# Building a nanobody against a HipA N-terminal subdomain 1 domain

The target is a HipA N-terminal subdomain 1 domain-containing protein from Bacteroidota, possibly one domain of a longer chain: MINYLKQLFSKSEEPHADVEVLLPKGENATFELRVDKLVIGTLHCENGVWEFKYTEDFKKNGGNYNHIAGFSNLNKVYTNDSLWPFFQTRIPGLKQPAVKEILKKEHINESNELELLKRFGKKTISNPYELELV

The binder is a nanobody, with residues numbered straight along the chain as shown: QVQLVESGGGLVQAGGSLRLSCTASGYISNVYRMAWYRQAPGKERELVAAISRLGITKYADSVKGRFTISRDNTKNTVSLQMDSLKPEDTAVYYCNAKVQLRGDDDDYDFWGQGTQVTVSS

In silico complex, binder last:
């Protein structure tokens, strides 16, 4: 009942004259960056804006690990309109035939960083860190 | 450490087209995103379009379908093709590059000098 009413309310606001952008589903997500059993940090996306921060657990217990490349300040909340290189490298070259096939078959928008990261970002051969959608 | 040189601005009638170009030099291997911003008189600077090193593009809603950002990695050039121009597109357009240096956690923004685009009715 409540979810149905929220969906109806959302639809009634979609034709709002002052907002040409539809309220996008899935434009909001949180990932955990992990190594072994340690959660290093969280990566959050909201409406195309990215946020990364280290966990308190990593700050206390992560002293044997190098900082993540590009995120040397453990106490800073990093904000960006684009994925930083550490995360961007998890997305394969979009012009590769095998990748194009996946994008077409699964109806993934190749201009949407969040959709691409959800599909391709979990593991990389470049480092041992896993990025888990939560 | 990154130098940006813009070109292609000018005066055009509504419905017309312009192509802006921005060439990057210096330590360009650390550039991970290039973008065009614009600033109209009395308004704040706003993102128009961005392109990542992988070619992933992002557009402001007001320009989607009319503007196309592209990057030529061999010439280290980013371009903005602007079609179906409207008077409200009148602004100074700025090229921007985001850089992340090895071993440094700070992003650096580098800006071009700006190029005027004027769209007459």
């Amino acid at each position: 009942m409540i979810n149905y009413l929220k969906q109806l309310f959302s639809k009634s606001e979609e034709p709002h004259a002052d907002v040409e952008v539809l309220l996008p589903k899935g434009e909001n997500a949180t990932f955990e960056l992990r190594v072994d059993k340690l959660v290093i940090g969280t990566l959050h996306c909201e409406n195309g804006v990215w946020e990364f921060k280290y966990t308190e657990d990593f700050k206390k217990n992560g002293g044997n690990y190098n900082h993540i490349a590009g995120f040397s300040n453990l106490n800073k909340v990093y904000t960006n309109d684009s994925l930083w290189p550490f995360f961007q490298t998890r997305i394969p070259g979009l012009k590769q035939p095998a990748v194009k096939e996946i994008l077409k078959k699964e109806h993934i928008n190749e201009s949407n960083e969040l959709e691409l990261l959800k599909r391709f970002g979990k593991k990389t051969i470049s480092n041992p860190y896993e990025l888990e959608l939560v | 450490q990154v130098q940006l040189v813009e070109s292609g601005g000018g005066l055009v009638q509504a419905g017309g087209s312009l192509r802006l170009s921005c060439t990057a030099s210096g330590y360009i291997s650390n550039v991970y995103r290039m973008a065009w911003y614009r600033q109209a008189p009395g308004k704040e600077r706003e993102l128009v379009a961005a392109i990542s090193r992988l070619g992933i593009t992002k557009y402001a809603d007001s320009v989607k379908g009319r503007f196309t950002i592209s990057r030529d990695n061999t010439k280290n050039t980013v371009s903005l093709q602007m079609d179906s121009l409207k008077p409200e597109d009148t602004a100074v357009y700025y090229c921007n590059a985001k850089v992340q240096l090895r071993g440094d956690d700070d992003d650096y923004d580098f800006w071009g000098q700006g190029t005027q685009v004027t769209v007459s009715s």

Every structure and every binding outcome below is computed by a prediction model; none has been measured in the lab.

## Step 1: Q100H, D104S and D105I

If you make Q100H, D104S and D105I together in this binder, predicted binding to the target goes down sharply. All three sit in CDR3. In the template, Q100 rests against the target's G70 and P85, D105 lies against S72, and D104 only grazes G70. With the edits, the model finds no reliable placement for the loop. Two acids disappear at once, and swapping charged D105 for greasy isoleucine may suit the polar S72 poorly, but the trial can't say which edit does the damage. The template stays as it was.

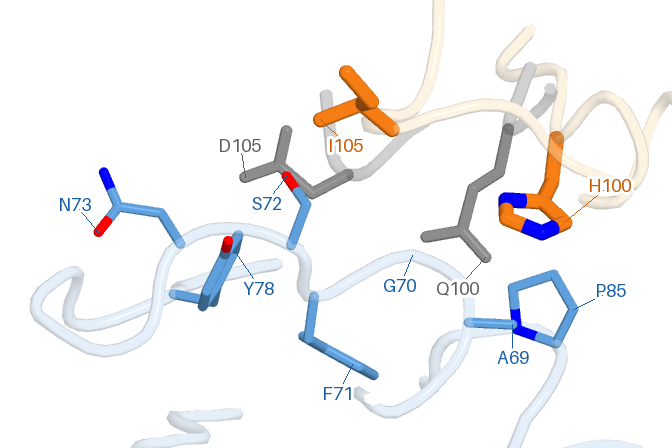
Q100H and D105I in close-up, with the old side chains gray, the new ones orange and target residues including G70, S72 and P85 blue. Here and below, any dashes link polar atoms that lie close in one sampled model; the text follows the consensus of the predictions, so the two can differ.

## Step 2: R33W, S52N and I56P

Engineered into the template, the R33W, S52N and I56P mutations together greatly loosen predicted binding to the target. R33, in CDR1, starts out in a salt bridge with the target's D81 and also touches S82. In CDR2, I56 nestles against S111, E113 and L116, while S52 has only a light brush with Q88. The variant has no trustworthy pose in which to look for replacements. Tryptophan carries no charge to answer D81, which is one likely cost among three edits that can't be separated. None is kept.

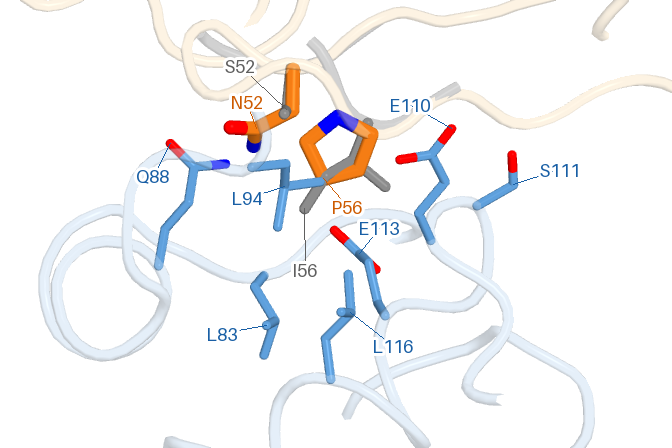
S52N and I56P laid onto the earlier design's pose, near target residues Q88, S111, E113 and L116.

## Step 3: R33G, D105E and D106S

The model suggests that R33G, D105E and D106S together leave affinity for the target far lower than before. The template has two salt bridges here: R33 with the target's D81, and D106 in CDR3 with K76. D105, next door, sits against S72. Glycine and serine are both uncharged, so neither salt bridge can survive, and that probably hurts. D105E keeps its negative charge on a longer side chain, and its own share of the loss is unknown. The template carries on unchanged.

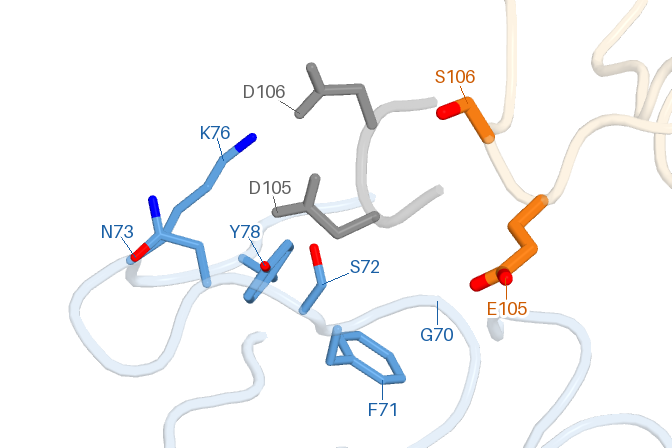
D105E and D106S laid onto the earlier design's pose, near target residues S72 and K76.

## Step 4: R33N

Our model estimates that R33N, on its own, strongly diminishes binding. This single edit replaces the CDR1 arginine that pairs with the target's D81 and lies against S82. Asparagine is polar but shorter and uncharged, so it can't rebuild the salt bridge. That loss is a reasonable explanation in this template, though the model offers no settled complex to show what asparagine does instead. R33 remains.

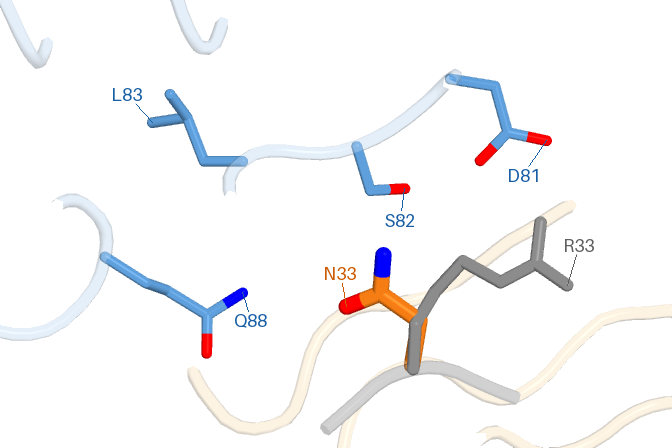
R33N laid onto the earlier design's pose, near target residues D81, S82 and Q88.

## Step 5: S52N, D104Q and D107Q

In this binder, the combination of S52N, D104Q and D107Q is predicted to reduce binding severely. None of these positions does much visible work in the template: S52 in CDR2 skims Q88, and in CDR3 D104 skims G70 while D107 lightly meets N80 and W84. Such faint contacts don't explain so large a drop. The two glutamines do remove two negative charges from CDR3, which may matter to the loop as a whole. All three edits are dropped.

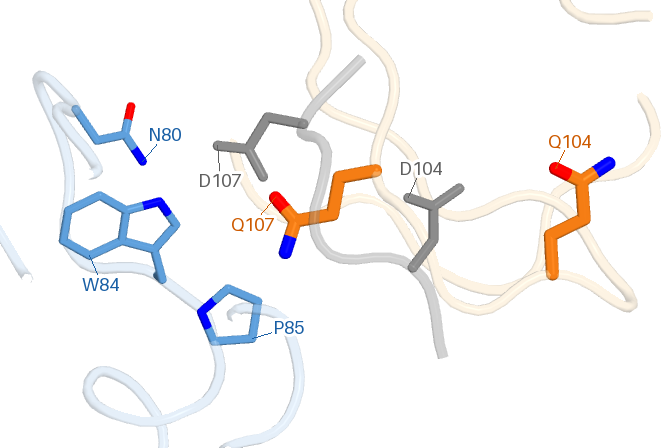
D104Q and D107Q laid onto the earlier design's pose, near target residues N80, W84 and P85.

## Step 6: R33E

If you make R33E in this binder, predicted binding to the target goes down by a wide margin. The edit reverses the charge at the CDR1 position facing the target's D81. Where arginine and aspartate attract, glutamate and aspartate repel, so a favorable pairing probably becomes an unfavorable one. The model can't place the variant with any assurance, and the template keeps its arginine.

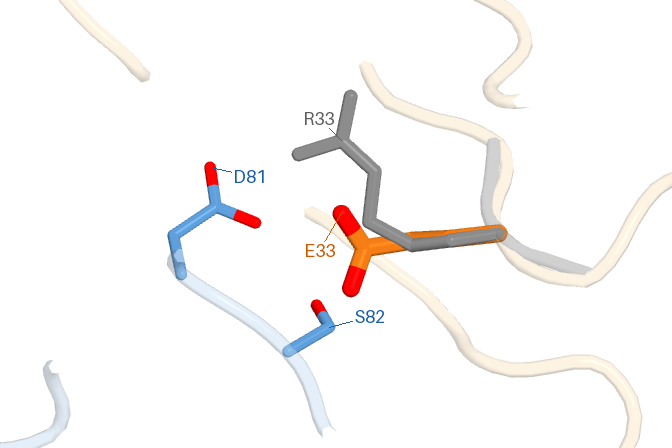
R33E laid onto the earlier design's pose, near target residues D81 and S82.

## Step 7: Y32F and Q100V

Engineered into the template, the Y32F and Q100V mutations together markedly loosen predicted binding to the target. Y32, in CDR1, hydrogen-bonds to the target's N80 and stacks up against P85. Q100, in CDR3, touches P85 too, along with G70. Phenylalanine keeps the aromatic ring but lacks tyrosine's hydroxyl, so losing the link to N80 may be part of the problem. With both positions changed and no dependable pose, the blame can't be assigned. Neither edit goes forward.

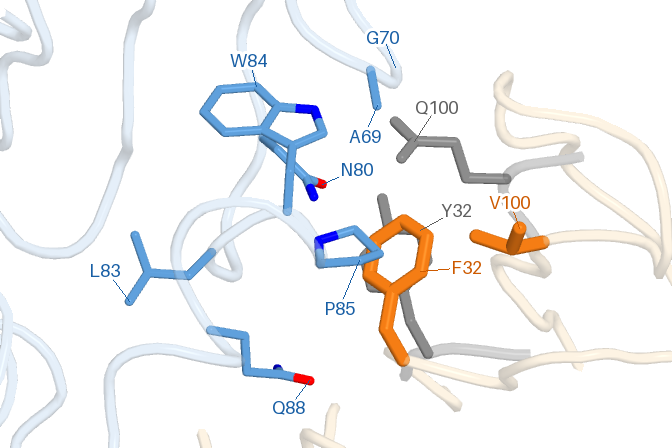
Y32F and Q100V in close-up, with target residues G70, N80 and P85.

## Step 8: S52Y

The model suggests that S52Y leaves affinity for the target much lower than before. The template's serine is a small CDR2 side chain that just reaches Q88. Tyrosine is far larger, and crowding is the likeliest trouble, although without a clear pose this stays a guess. Because the edit is made alone, the predicted loss belongs to it. Serine stays.

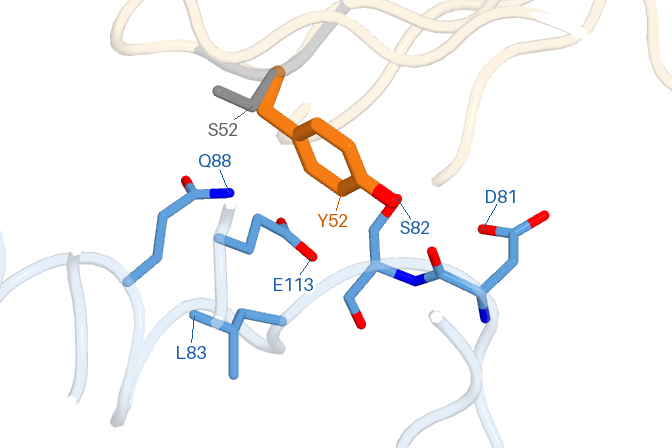
S52Y laid onto the earlier design's pose, near target residues S82, Q88 and E113.

## Step 9: Q100I and D107Q

Our model estimates that Q100I and D107Q together heavily diminish binding. Both are in CDR3, where Q100 contacts the target's G70 and P85 and D107 has a slight touch on N80 and W84. One edit trades a polar side chain for a greasy one; the other removes a negative charge. The original contacts are too modest to explain the size of the fall, and the pair leaves no way to tell the two apart. The template is untouched.

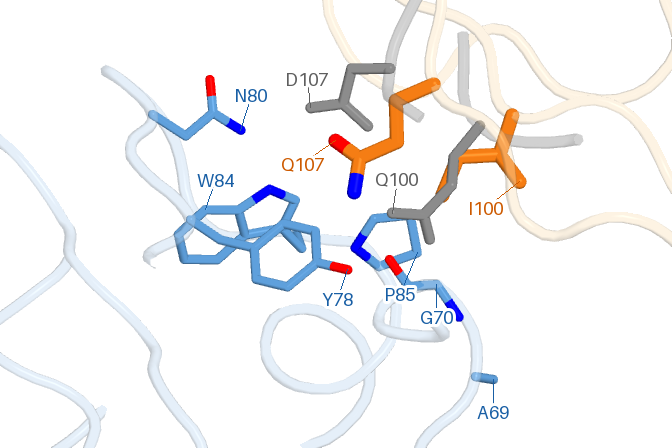
Q100I and D107Q laid onto the earlier design's pose, near target residues G70, N80, W84 and P85.

## Step 10: I56V, K98L and D105V

In this binder, I56V, K98L and D105V together are predicted to reduce binding drastically. I56 fills a spot in CDR2 beside the target's S111, E113 and L116. In CDR3, K98 lies along N80 and D105 against S72. Valine is a little smaller than isoleucine and may fill that spot less well, while the other two edits each swap a charge for a greasy side chain. Which matters most is not resolved, and all three are left behind.

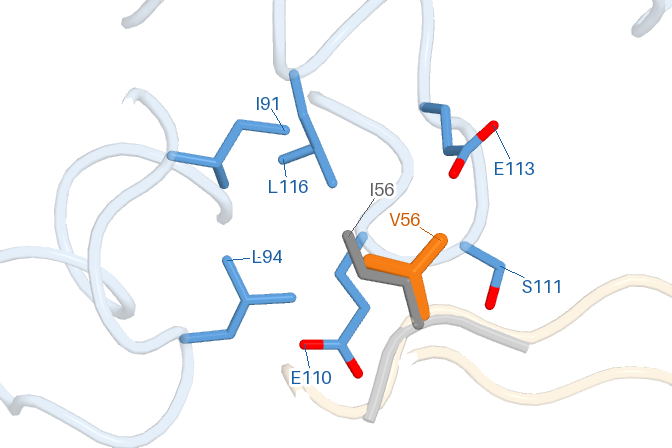
I56V laid onto the earlier design's pose, near target residues S111, E113 and L116.

## Step 11: Y32F and K98N

If you make Y32F and K98N together in this binder, predicted binding to the target goes down steeply. Both template residues meet the target's N80: Y32 by a hydrogen bond, with P85 also in reach, and K98 by contact alone. The edits remove a hydroxyl from one and a long, charged chain from the other, so a weakened hold around N80 is plausible. No firm pose emerges to test that idea, and the template is retained.

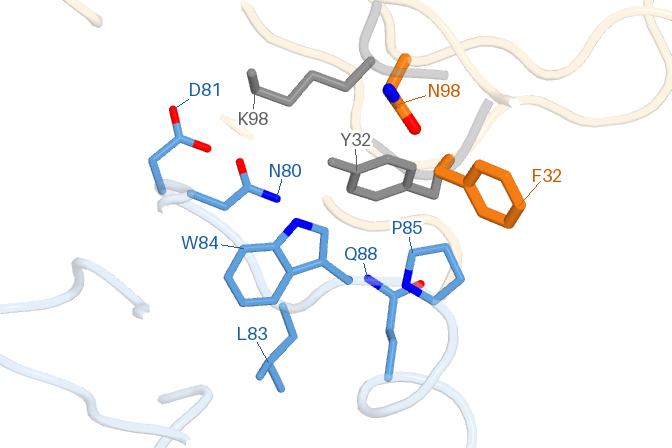
Y32F and K98N laid onto the earlier design's pose, near target residues N80, D81 and P85.

## Step 12: R33N, L54Q and G103D

Engineered into the template, the R33N, L54Q and G103D mutations together tighten predicted binding to the target. The pose shifts. N33 gives up the salt bridge with D81 but hydrogen-bonds to S82 and Q88. In CDR2, Q54 keeps L54's contacts with Q88 and I91, adds P92, and pairs backbone to backbone with L94. I56 also gains I91, while K58 loses a hydrogen bond to the backbone of G48. Residue 103, in CDR3, has no steady contact before or after.

R33N fared badly alone, so its companions or the new pose probably make it tolerable. The three edits can't be ranked, but all are carried forward in the new template.

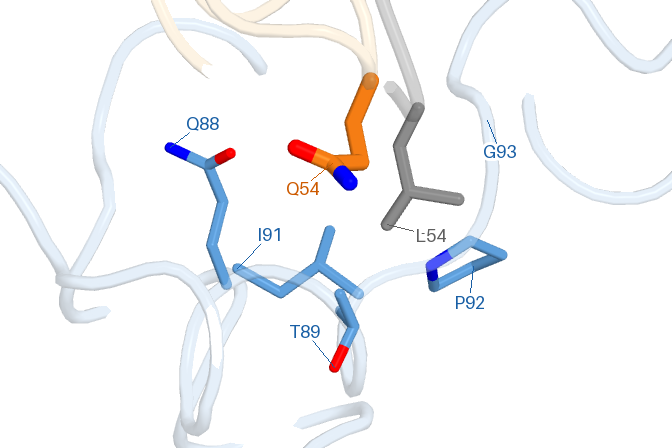
L54Q in close-up, with target residues Q88, I91 and P92.

## Step 13: Y32F and Q54L

The model suggests that Y32F and Q54L together leave affinity for the target far lower than before. Q54L undoes one of the edits just adopted. In the new template, Q54 lies along Q88, I91 and P92 and shares a backbone pairing with L94, while Y32 sits against P85. Leucine can't hydrogen-bond through its side chain, and phenylalanine lacks a hydroxyl, so both edits trim polar options. Their separate effects stay hidden. Y32 and Q54 are kept.

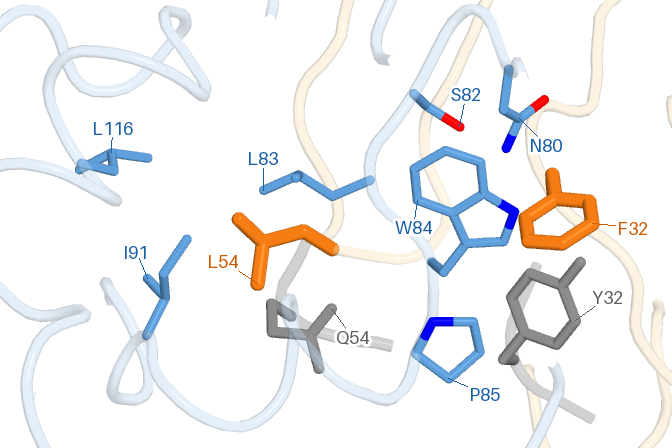
Y32F and Q54L in close-up, with target residues N80, P85 and I91.

## Step 14: Q54L and D107E

Our model estimates that Q54L and D107E together greatly diminish binding. Q54 is again the CDR2 residue lying across Q88, I91 and P92, and D107 is the CDR3 acid that faintly meets N80 and W84. Glutamate preserves the charge at 107 but is longer. Leucine is close to glutamine in size and touched Q88 and I91 in the starting design, so the contacts alone don't explain this collapse. The template stands.

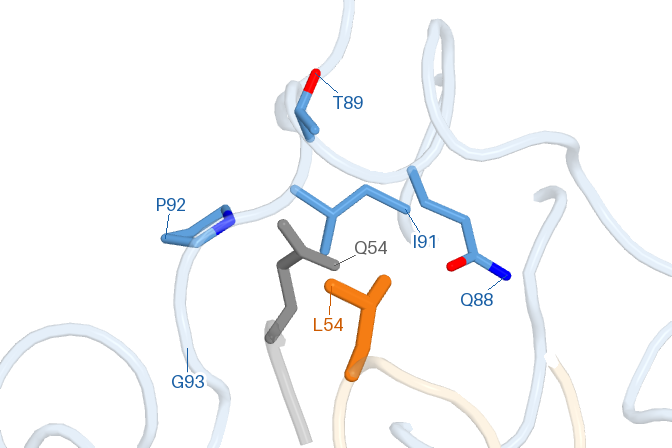
Q54L in close-up, with target residues Q88, I91 and P92.

## Step 15: G55P

In this binder, G55P is predicted to boost binding. G55 barely reaches the target's L94, whereas P55 lies against K95. The pose shifts again: the side chain of Q54 now hydrogen-bonds to the backbone of Q88 and I91 and touches L94, though it leaves P92, and N33 loses its hydrogen bond to S82. Proline is bulkier and stiffer than glycine, which may help hold this part of CDR2 in place. As a lone edit, it earns the predicted gain, and it joins the template.

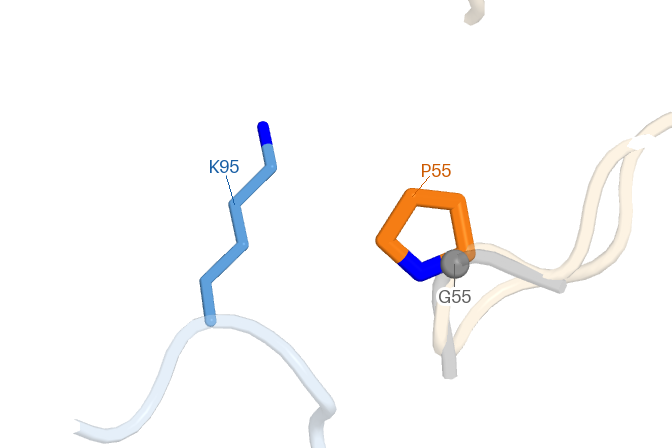
G55P in close-up, with target residue K95.

## Step 16: Y59M and Q100V

If you make Y59M and Q100V together in this binder, predicted binding to the target goes up. Position 59, in CDR2, has no steady contact with the target as tyrosine or as methionine. In CDR3, Q100 sits against P85, while V100 only grazes it. The contacts therefore don't explain the gain, and it can't be split between the two edits. Both are adopted.

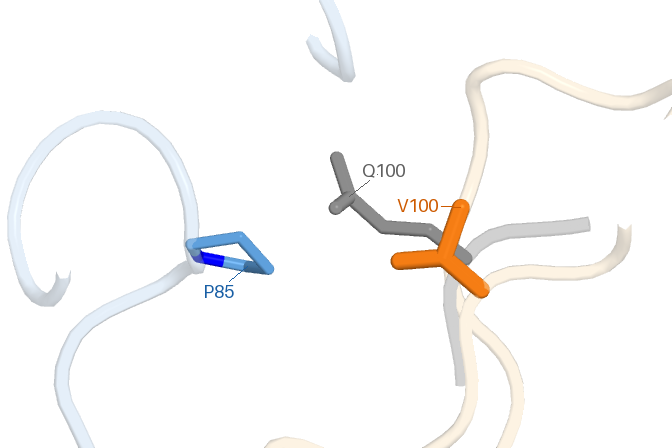
Q100V in close-up, with target residue P85.

## The best design

The last template is the best of the series, predicted to bind far better than the starting design. It carries R33N, L54Q, G55P, Y59M, Q100V and G103D: QVQLVESGGGLVQAGGSLRLSCTASGYISNVYNMAWYRQAPGKERELVAAISRQPITKMADSVKGRFTISRDNTKNTVSLQMDSLKPEDTAVYYCNAKVVLRDDDDDYDFWGQGTQVTVSS

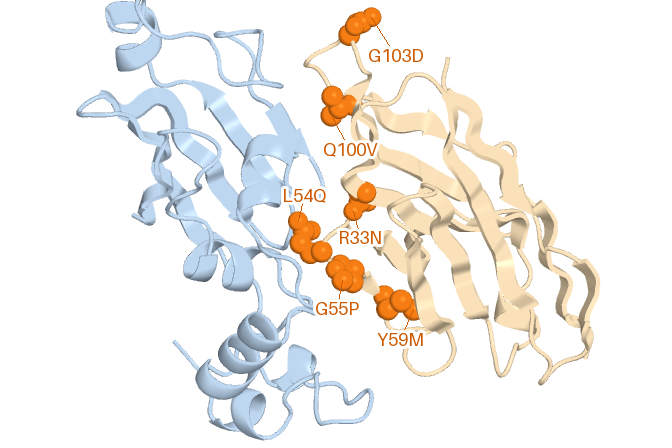
The whole final complex, with the target pale blue, the binder pale orange and the side chains that differ from the start shown as orange spheres.

## What this target wants from a binder

The predictions favor a CDR2 that follows the target's stretch from Q88 to K95. Glutamine at 54 suits it, with side-chain hydrogen bonds to the backbone of Q88 and I91; returning to leucine failed twice, though each time alongside another edit. Proline at 55 adds contact with K95 and has the clearest support, having been tested alone. Position 56 looks best as isoleucine, a greasy side chain set among I91, S111, E113 and L116. Valine and proline both appeared only in failing groups. Position 52 should stay small, since tyrosine alone was costly.

Around N80 and D81, the target seems to want polar and positively charged partners. In the final model, K98 hydrogen-bonds to N80 and forms a salt bridge with D81, K58 hydrogen-bonds to the backbone of D81, and Y32 hydrogen-bonds to N80 while lying against W84, P85 and Q88. Keep tyrosine at 32 and lysine at 98, with the caution that their replacements were never tested alone.

Position 33 depends on its surroundings. Glutamate, facing D81, is best avoided; asparagine failed in the starting design but is accepted alongside Q54 and D103. Position 100 is similar, since valine failed beside Y32F yet belongs to the best design. In CDR3, changes at the acids 104 to 107 always came with heavy predicted losses, but always in company, so leaving them alone is a precaution rather than a proven rule.